A glutamate on an exposed helix stood at the centre of the site, hydrogen-bonded to tyrosines from the light chain of an antibody Fv. It belonged to the target, a putative ubiquitin from Trypanosoma. All structures and effects described here were computed, not measured, and real binding may differ.

Target sequence: MLLKVKTVSNKVIQITSLTDDNTIAELKGKLEESEGIPGNMIRLVYQGKQLEDEKRLKDYQMSAGATFHMVVALRAGC

Starting Fv: VH: QVQLVQSGAEVKKPGSSVKVSCKASGGTFTGYVMHWVRQAPGQGLEWIGRIDPEDGETNYNQKFKGRATITADKSTSTAYMELSSLRSEDTAVYYCARGGLRPTPNFAYWGQGTLVTVSS VL: QIQLTQSPSSLSASVGDRVTITCSASSSVLAIYWYQQKPGKAPKAWIYYASELESGVPSRFSGSGSGTDYTLTISSLQPEDFATYYCQQTTPKSTTFGGGTKVEIK

Folding the sequences together gives this model.
Amino acid sequence: MLLKVKTVSNKVIQITSLTDDNTIAELKGKLEESEGIPGNMIRLVYQGKQLEDEKRLKDYQMSAGATFHMVVALRAGC
Amino acid sequence: QVQLVQSGAEVKKPGSSVKVSCKASGGTFTGYVMHWVRQAPGQGLEWIGRIDPEDGETNYNQKFKGRATITADKSTSTAYMELSSLRSEDTAVYYCARGGLRPTPNFAYWGQGTLVTVSS
Amino acid sequence: QIQLTQSPSSLSASVGDRVTITCSASSSVLAIYWYQQKPGKAPKAWIYYASELESGVPSRFSGSGSGTDYTLTISSLQPEDFATYYCQQTTPKSTTFGGGTKVEIK
Repeated sequence: MLLKVKTVSNKVIQITSLTDDNTIAELKGKLEESEGIPGNMIRLVYQGKQLEDEKRLKDYQMSAGATFHMVVALRAGC
Repeated sequence: QVQLVQSGAEVKKPGSSVKVSCKASGGTFTGYVMHWVRQAPGQGLEWIGRIDPEDGETNYNQKFKGRATITADKSTSTAYMELSSLRSEDTAVYYCARGGLRPTPNFAYWGQGTLVTVSS
Repeated sequence: QIQLTQSPSSLSASVGDRVTITCSASSSVLAIYWYQQKPGKAPKAWIYYASELESGVPSRFSGSGSGTDYTLTISSLQPEDFATYYCQQTTPKSTTFGGGTKVEIK
């Protein structure tokens, strides 16, 4: 399915290799490989809610072409 | 669970080519990038390149660009690495590896390794 | 391309010793990953994001660092810690490894 991830700089990242059975952690892993950002620095927000790593994409009842917002946090624990 | 099983050991002559396979099971093949890493005897780990099986996009270590060719077959969940114009210094164990889920974001899964011996 | 320099290349230490291994990057990186490799085996993921232990890694292991300078520390060396340790960094669609540090028990 097509997923769109928008950064704070308004860059739009397109991910096409995942299904709604994939977890948020798997989406972050794909973003890490493409963007070089450690997954623990990635927060994903959809409809005002921070997405949880262990949940599946389908758990958030997403429409096709849904857009997530990515926030890059400074190192975890800082 | 994800398992990576590689083809068997090979003995090659200088100037020839070798093609190593890596079959993935226990997860989505097209959702993850496959990497190739080698280790010559007594030496460290050396990244060769990667492929995204979804679209076939490859990226190579510049040292191997022109000699290494990485491919993937989605129907068999198998990645391949071919190295041409073999030399004695290409004698190494060749690994496939892939990223995992959090909390293991880089190279959580490794194949068992394939020894390639290049001898005159 | 970012180069990783590990130091020392090898060391010998006694059981119970504190061991520190360094990994220095040629330019700033966001994180370092560590691998343990025993002879004849594939590497194992050991530490991720510079300081987070993989599941099953003993608590005597720790990692620290930021920017260009990173360390792996073993607080009290055990016989099973005999191995070679590699650091790794990742940039978009590329990666590099350090040269490795071989740890031998006296």

The prefixes H: and L: mark the antibody's heavy and light chains, unprefixed residues belong to the target, and numbering is sequential along each chain. The central glutamate was Glu32. Each mutant was compared with the parent sequence, meaning the best design up to that point.

Mutating L:Tyr49 to Trp, in CDR-L2, was expected to reduce affinity. The tyrosine had lain against Pro38, Gly39 and Asn40, with hydrogen bonds to Glu32 and the Gly39 backbone. The mutant could not be placed reliably on the target, so how the larger ring fitted in this background was unknown.

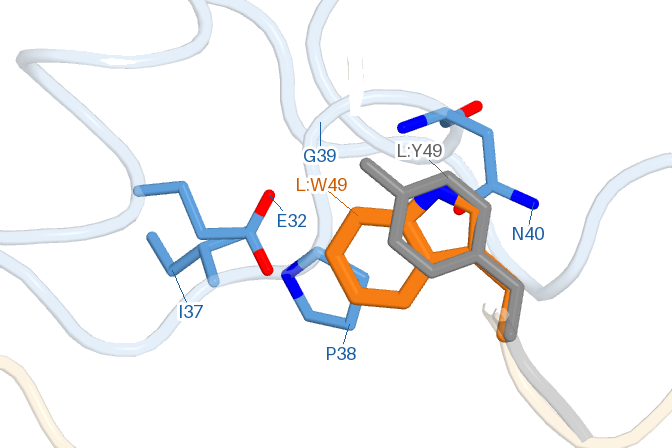
L:Tyr49 (gray) to Trp (orange), overlaid on the parent's pose, with target Glu32 and Ile37 through Asn40 in blue. Each close-up shows one of several predicted models, with close polar atoms joined by dashes; the description keeps to bonds found in a majority of the models.

With L:Thr91 changed to Asn in CDR-L3, predicted affinity was lower. The threonine had only grazed Gly36, and the mutant had no well-defined binding mode. Its branched side chain may have helped shape the loop, but so faint a contact did not explain the loss.

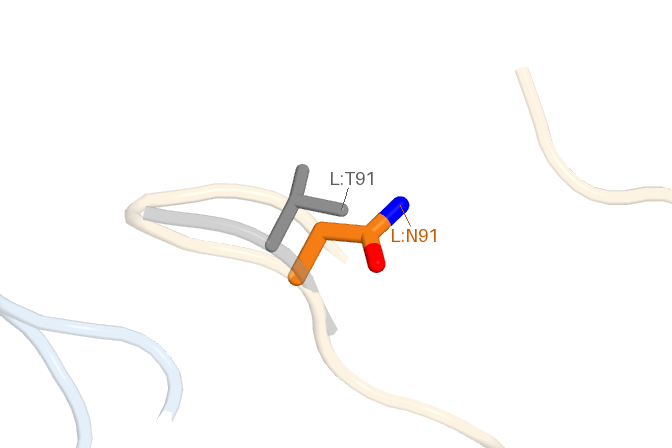
L:Thr91 to Asn, with no target residue near enough to be shown.

The mutation of H:Arg102 to Asn, in CDR-H3, also lowered predicted affinity. The arginine had rested against Ala25 on the target helix. A short amide might not reach that surface, although the mutant complex was too uncertain to confirm this.

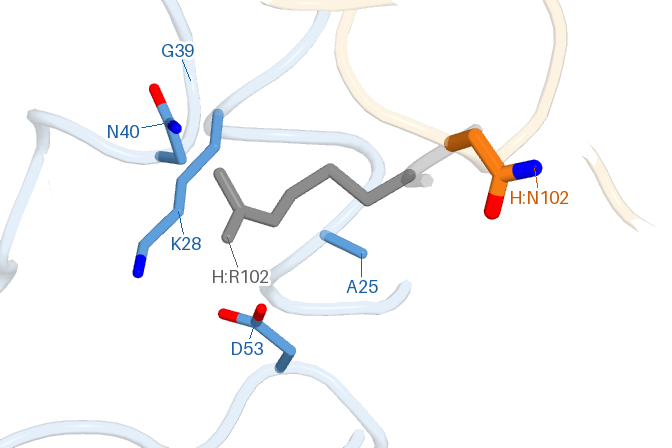
H:Arg102 to Asn, overlaid on the parent's pose, with target Ala25, Lys28, Asn40 and Asp53.

Changing H:Arg102 to Lys left predicted affinity about the same, and arginine was retained. Lysine preserved a long chain and a positive charge, which perhaps sufficed where the only contact had been with Ala25. Its own placement remained unresolved.

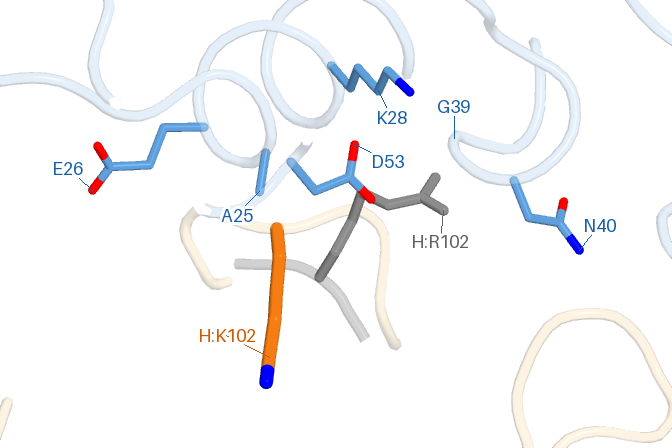
H:Arg102 to Lys, overlaid on the parent's pose, with target Ala25, Glu26, Lys28 and Asp53.

In CDR-H1, H:Gly31 to Asp was expected to reduce affinity. The glycine had been in marginal contact with Ser17 and Lys30. No dependable arrangement emerged for the mutant, leaving added bulk, added charge and lost backbone freedom all possible causes.

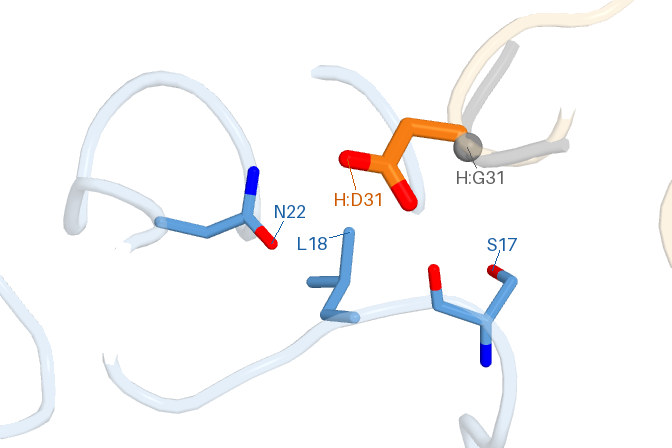
H:Gly31 to Asp, overlaid on the parent's pose, with target Ser17, Leu18 and Asn22.

The H:Leu101 to Arg mutant, altered in CDR-H3, had lower predicted affinity. The leucine had made no persistent contact with the target, and the arginine's position was uncertain, so the contacts offered no explanation.

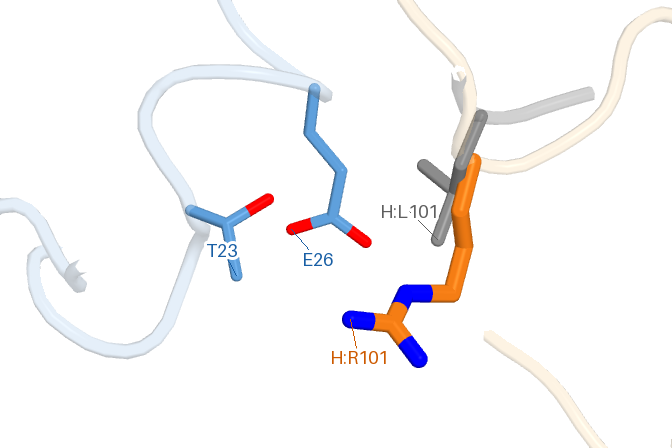
H:Leu101 to Arg, overlaid on the parent's pose, with target Thr23 and Glu26.

Mutating H:Arg102 to Tyr was expected to reduce affinity. Whether the ring could replace arginine against Ala25 was unclear, because the complex was poorly defined. Taken with the asparagine and lysine mutants, the result suggested a preference for a long, flexible, positively charged side chain.

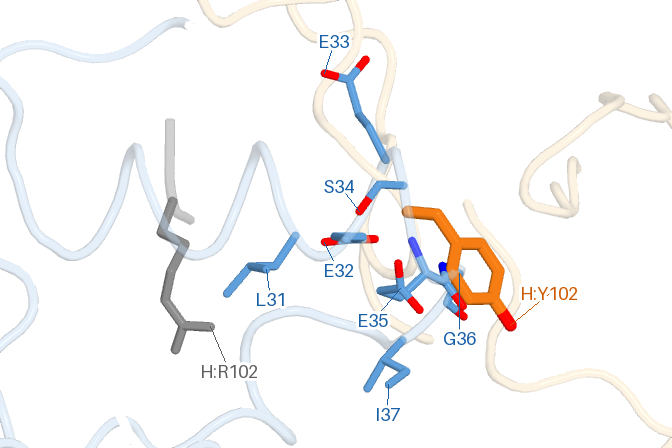
H:Arg102 to Tyr, overlaid on the parent's pose, with target Leu31 through Ile37.

For L:Thr90 to Ser, in CDR-L3, predicted affinity was lower. The mutation removed just a methyl group from a residue that scarcely reached Gly36. With no trustworthy structure for the mutant, the loss could not be traced to a contact.

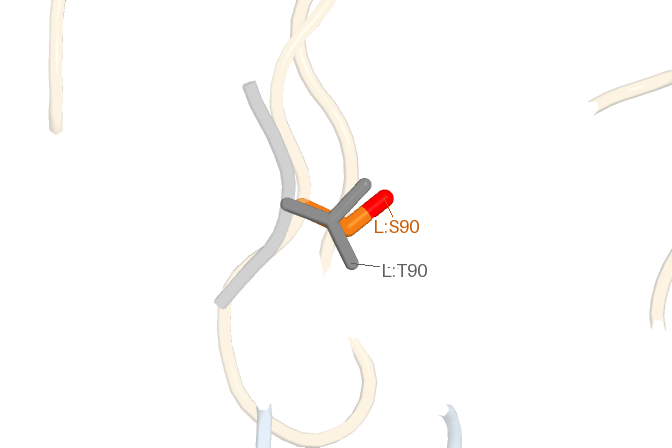
L:Thr90 to Ser, with no target residue within drawing range.

The CDR-H2 mutation H:Asp52 to Asn was expected to reduce affinity. The aspartate had formed a salt bridge with Lys30. Asparagine has nearly the same shape without the charge, so loss of that ion pair was the likely cause, though the mutant's binding geometry was not established. The starting Fv remained the parent sequence.

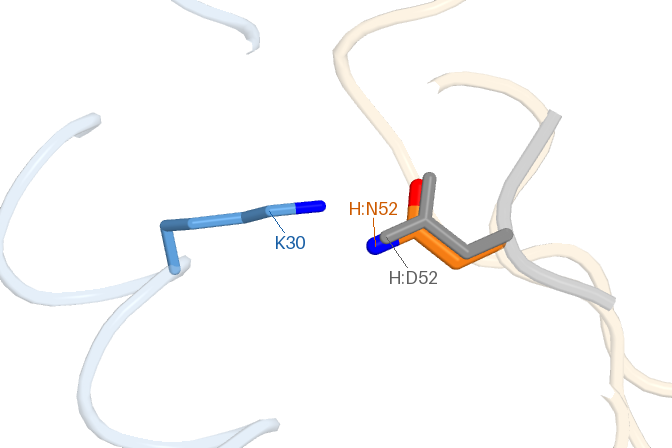
H:Asp52 to Asn, overlaid on the parent's pose, with target Lys30.

Changing H:Thr30 to Gln, in CDR-H1, was expected to enhance affinity. Threonine had only brushed Ser17 in a target loop, whereas glutamine settled against it, plausibly through its greater reach. Elsewhere, L:Tyr49 gained close contact with Glu32, and H:Arg102 left Ala25. This mutant became the parent sequence.

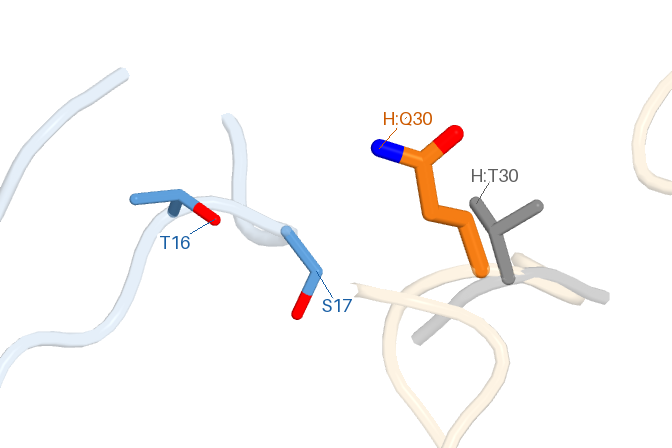
H:Thr30 to Gln, with target Thr16 and Ser17.

With L:Thr90 changed to Arg, predicted affinity was higher. A glancing contact with Gly36 gave way to a salt bridge with Glu33. H:Arg50 lost its own bridge to that glutamate, while L:Leu30 gained contact with Ile37. Glu33 had thus exchanged one cationic partner for another, and the light chain may have offered the better approach to its carboxylate. The mutation was carried forward alongside H:Gln30.

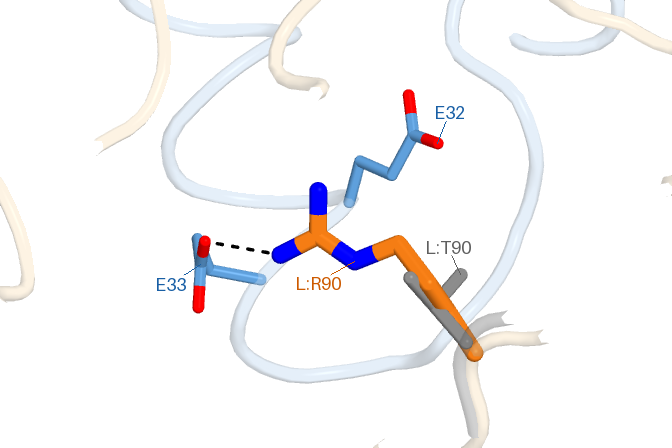
L:Thr90 to Arg, with target Glu32 and Glu33.

The L:Tyr49 to Asn mutant had lower predicted affinity than this new parent sequence. Asparagine hydrogen-bonded to Asn40, but gave up the tyrosine's bonds to Glu32 and Gly39 and its broad contact with Glu32 and Pro38 through Asn40. H:Arg50 gained a hydrogen bond to the Glu33 backbone. The new polar contacts apparently could not replace what the aromatic side chain had supplied.

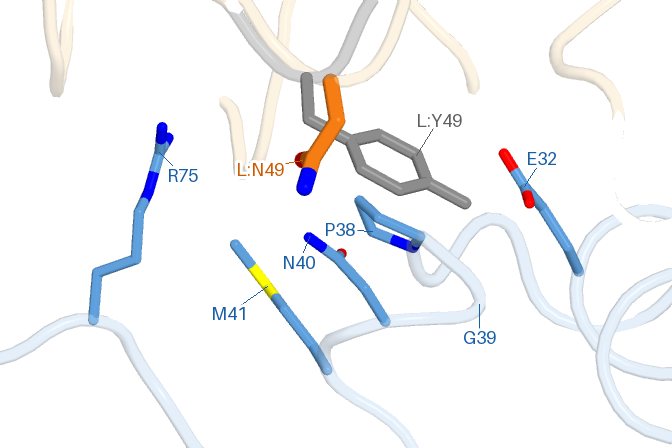
L:Tyr49 to Asn, with target Glu32, Pro38 through Met41, and Arg75.

Mutating H:Tyr32 to Asn, in CDR-H1, left predicted affinity essentially unchanged. The tyrosine had hydrogen-bonded to Glu26 in the starting complex, but had no lasting target contact in the current parent sequence. Asparagine made none either, which probably explained the tolerance, and tyrosine was kept.

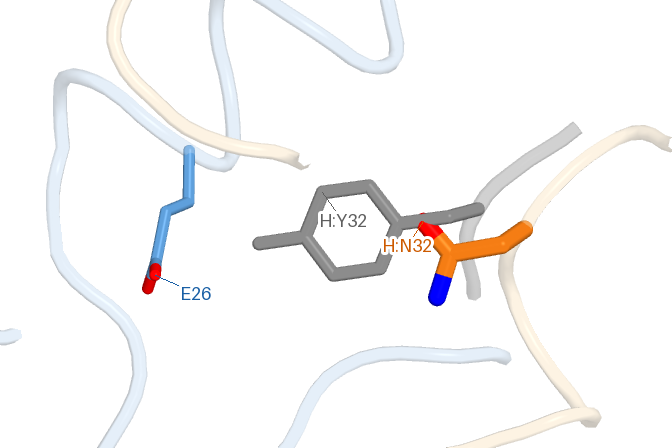
H:Tyr32 to Asn, with target Glu26.

The mutation of H:Asp52 to Trp was expected to reduce affinity. The indole lay against Glu33 and Ser34, but the salt bridge to Lys30 was gone. H:His35 lost its hydrogen bond to Glu33, and L:Lys93 lost both its backbone bond to Glu33 and its contact with Ser34, although H:Arg50 gained a bond to the Glu33 backbone. As with asparagine here, the missing charge probably mattered, and the bulky ring may also have disturbed its neighbours.

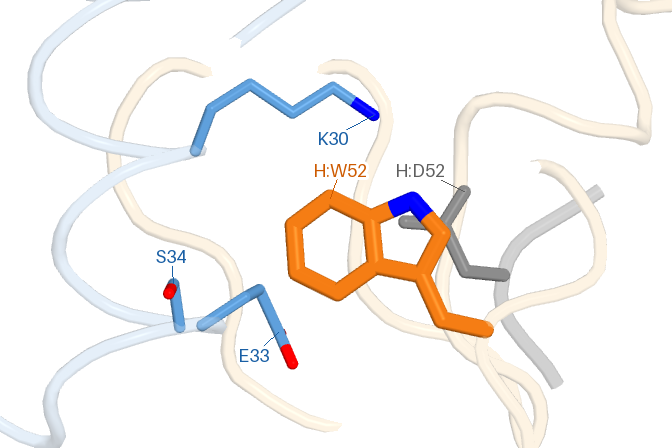
H:Asp52 to Trp, with target Lys30, Glu33 and Ser34.

L:Tyr49 to Trp, now made in the parent sequence carrying H:Gln30 and L:Arg90, was expected to enhance affinity greatly. Tryptophan kept the hydrogen bond to Glu32 and still covered Glu32, Pro38, Gly39 and Asn40, giving up the bond to the Gly39 backbone. An indole plausibly suited this patch because it combines a broad face with an NH donor for a carboxylate.

Other changes appeared in CDR-H3, where H:Arg102 formed a salt bridge with target Glu54, H:Thr104 hydrogen-bonded to Glu32, and H:Pro105 met Glu33. L:Lys93 lost its backbone bond to Glu33. Since the same mutation had lowered predicted affinity in the starting Fv, its benefit appeared to depend on one or both of the intervening mutations. This mutant became the parent sequence.

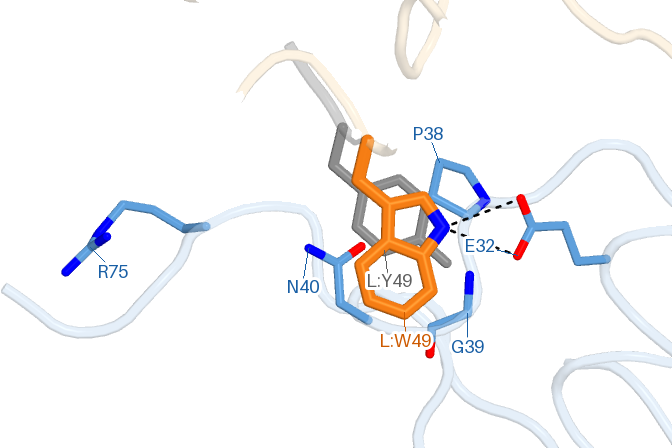
L:Tyr49 to Trp, with target Glu32, Pro38, Gly39, Asn40 and Arg75.

When H:Arg102 to Lys was made in this background, predicted affinity was far lower. Arginine had lain along Ala25 and Glu26 while pairing with target Glu54, whereas lysine merely skimmed Gly29. The contacts of H:Thr104 with Glu32 and H:Pro105 with Glu33 also disappeared, and new bonds from H:Glu54 to Lys30 and the Thr16 backbone did not compensate. Lysine had been tolerated when this position made no salt bridge, so arginine's reach and forked guanidinium probably became important once the loop was more fully engaged.

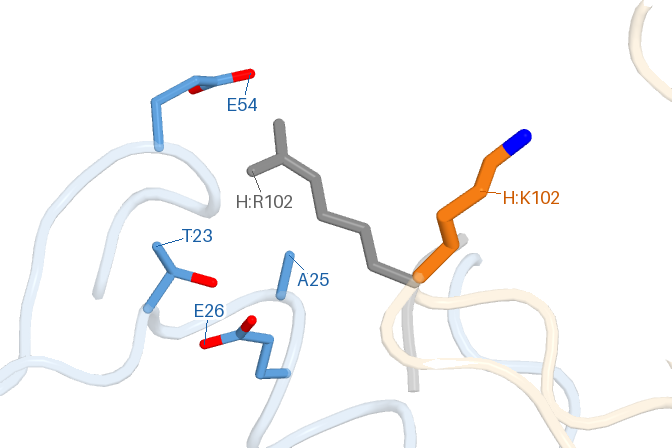
H:Arg102 to Lys, with target Thr23, Ala25, Glu26 and Glu54.

The best design overall combined H:Thr30 to Gln, L:Thr90 to Arg and L:Tyr49 to Trp. Its predicted affinity was far higher than that of the starting Fv, and its interface was modelled with confidence.

Final Fv: VH: QVQLVQSGAEVKKPGSSVKVSCKASGGTFQGYVMHWVRQAPGQGLEWIGRIDPEDGETNYNQKFKGRATITADKSTSTAYMELSSLRSEDTAVYYCARGGLRPTPNFAYWGQGTLVTVSS VL: QIQLTQSPSSLSASVGDRVTITCSASSSVLAIYWYQQKPGKAPKAWIYWASELESGVPSRFSGSGSGTDYTLTISSLQPEDFATYYCQQRTPKSTTFGGGTKVEIK

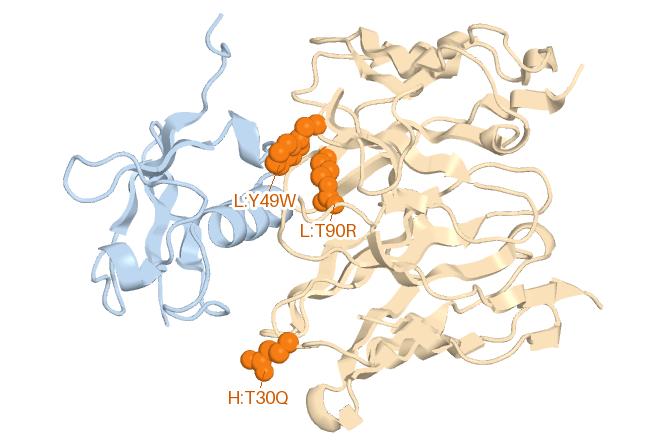
The whole final complex, with the target in pale blue, the Fv in pale orange and the side chains that differ from the start as orange spheres.

Taken together, the predictions favored a binder that surrounded the helical glutamates Glu32 and Glu33 with donors and positive charge. Glu32 accepted hydrogen bonds from L:Tyr33, L:Trp49 and H:Thr104, while Glu33 paired with L:Arg90 and H:His35. The adjoining surface from Ile37 to Met41 was covered by nonpolar L:Leu30 and L:Ala31 and an aromatic ring at L:49, where tryptophan was preferred only in the background containing H:Gln30 and L:Arg90. Along the helix, H:Leu101 and H:Pro105 supplied nonpolar contact, and arginine at H:102 reached target Glu54. Glutamine was favored at H:30 and aspartate at H:52, although neither kept a steady target contact in the final complex.

The predictions disfavored a small amide at L:49, a neutral or bulky replacement at H:52, and even lysine at H:102 once the arginine was ion-paired. In the starting background they also disfavored asparagine or tyrosine at H:102, aspartate at H:31, arginine at H:101, serine at L:90 and asparagine at L:91. Such preferences could shift with the rest of the sequence, as those at L:49 and H:102 did.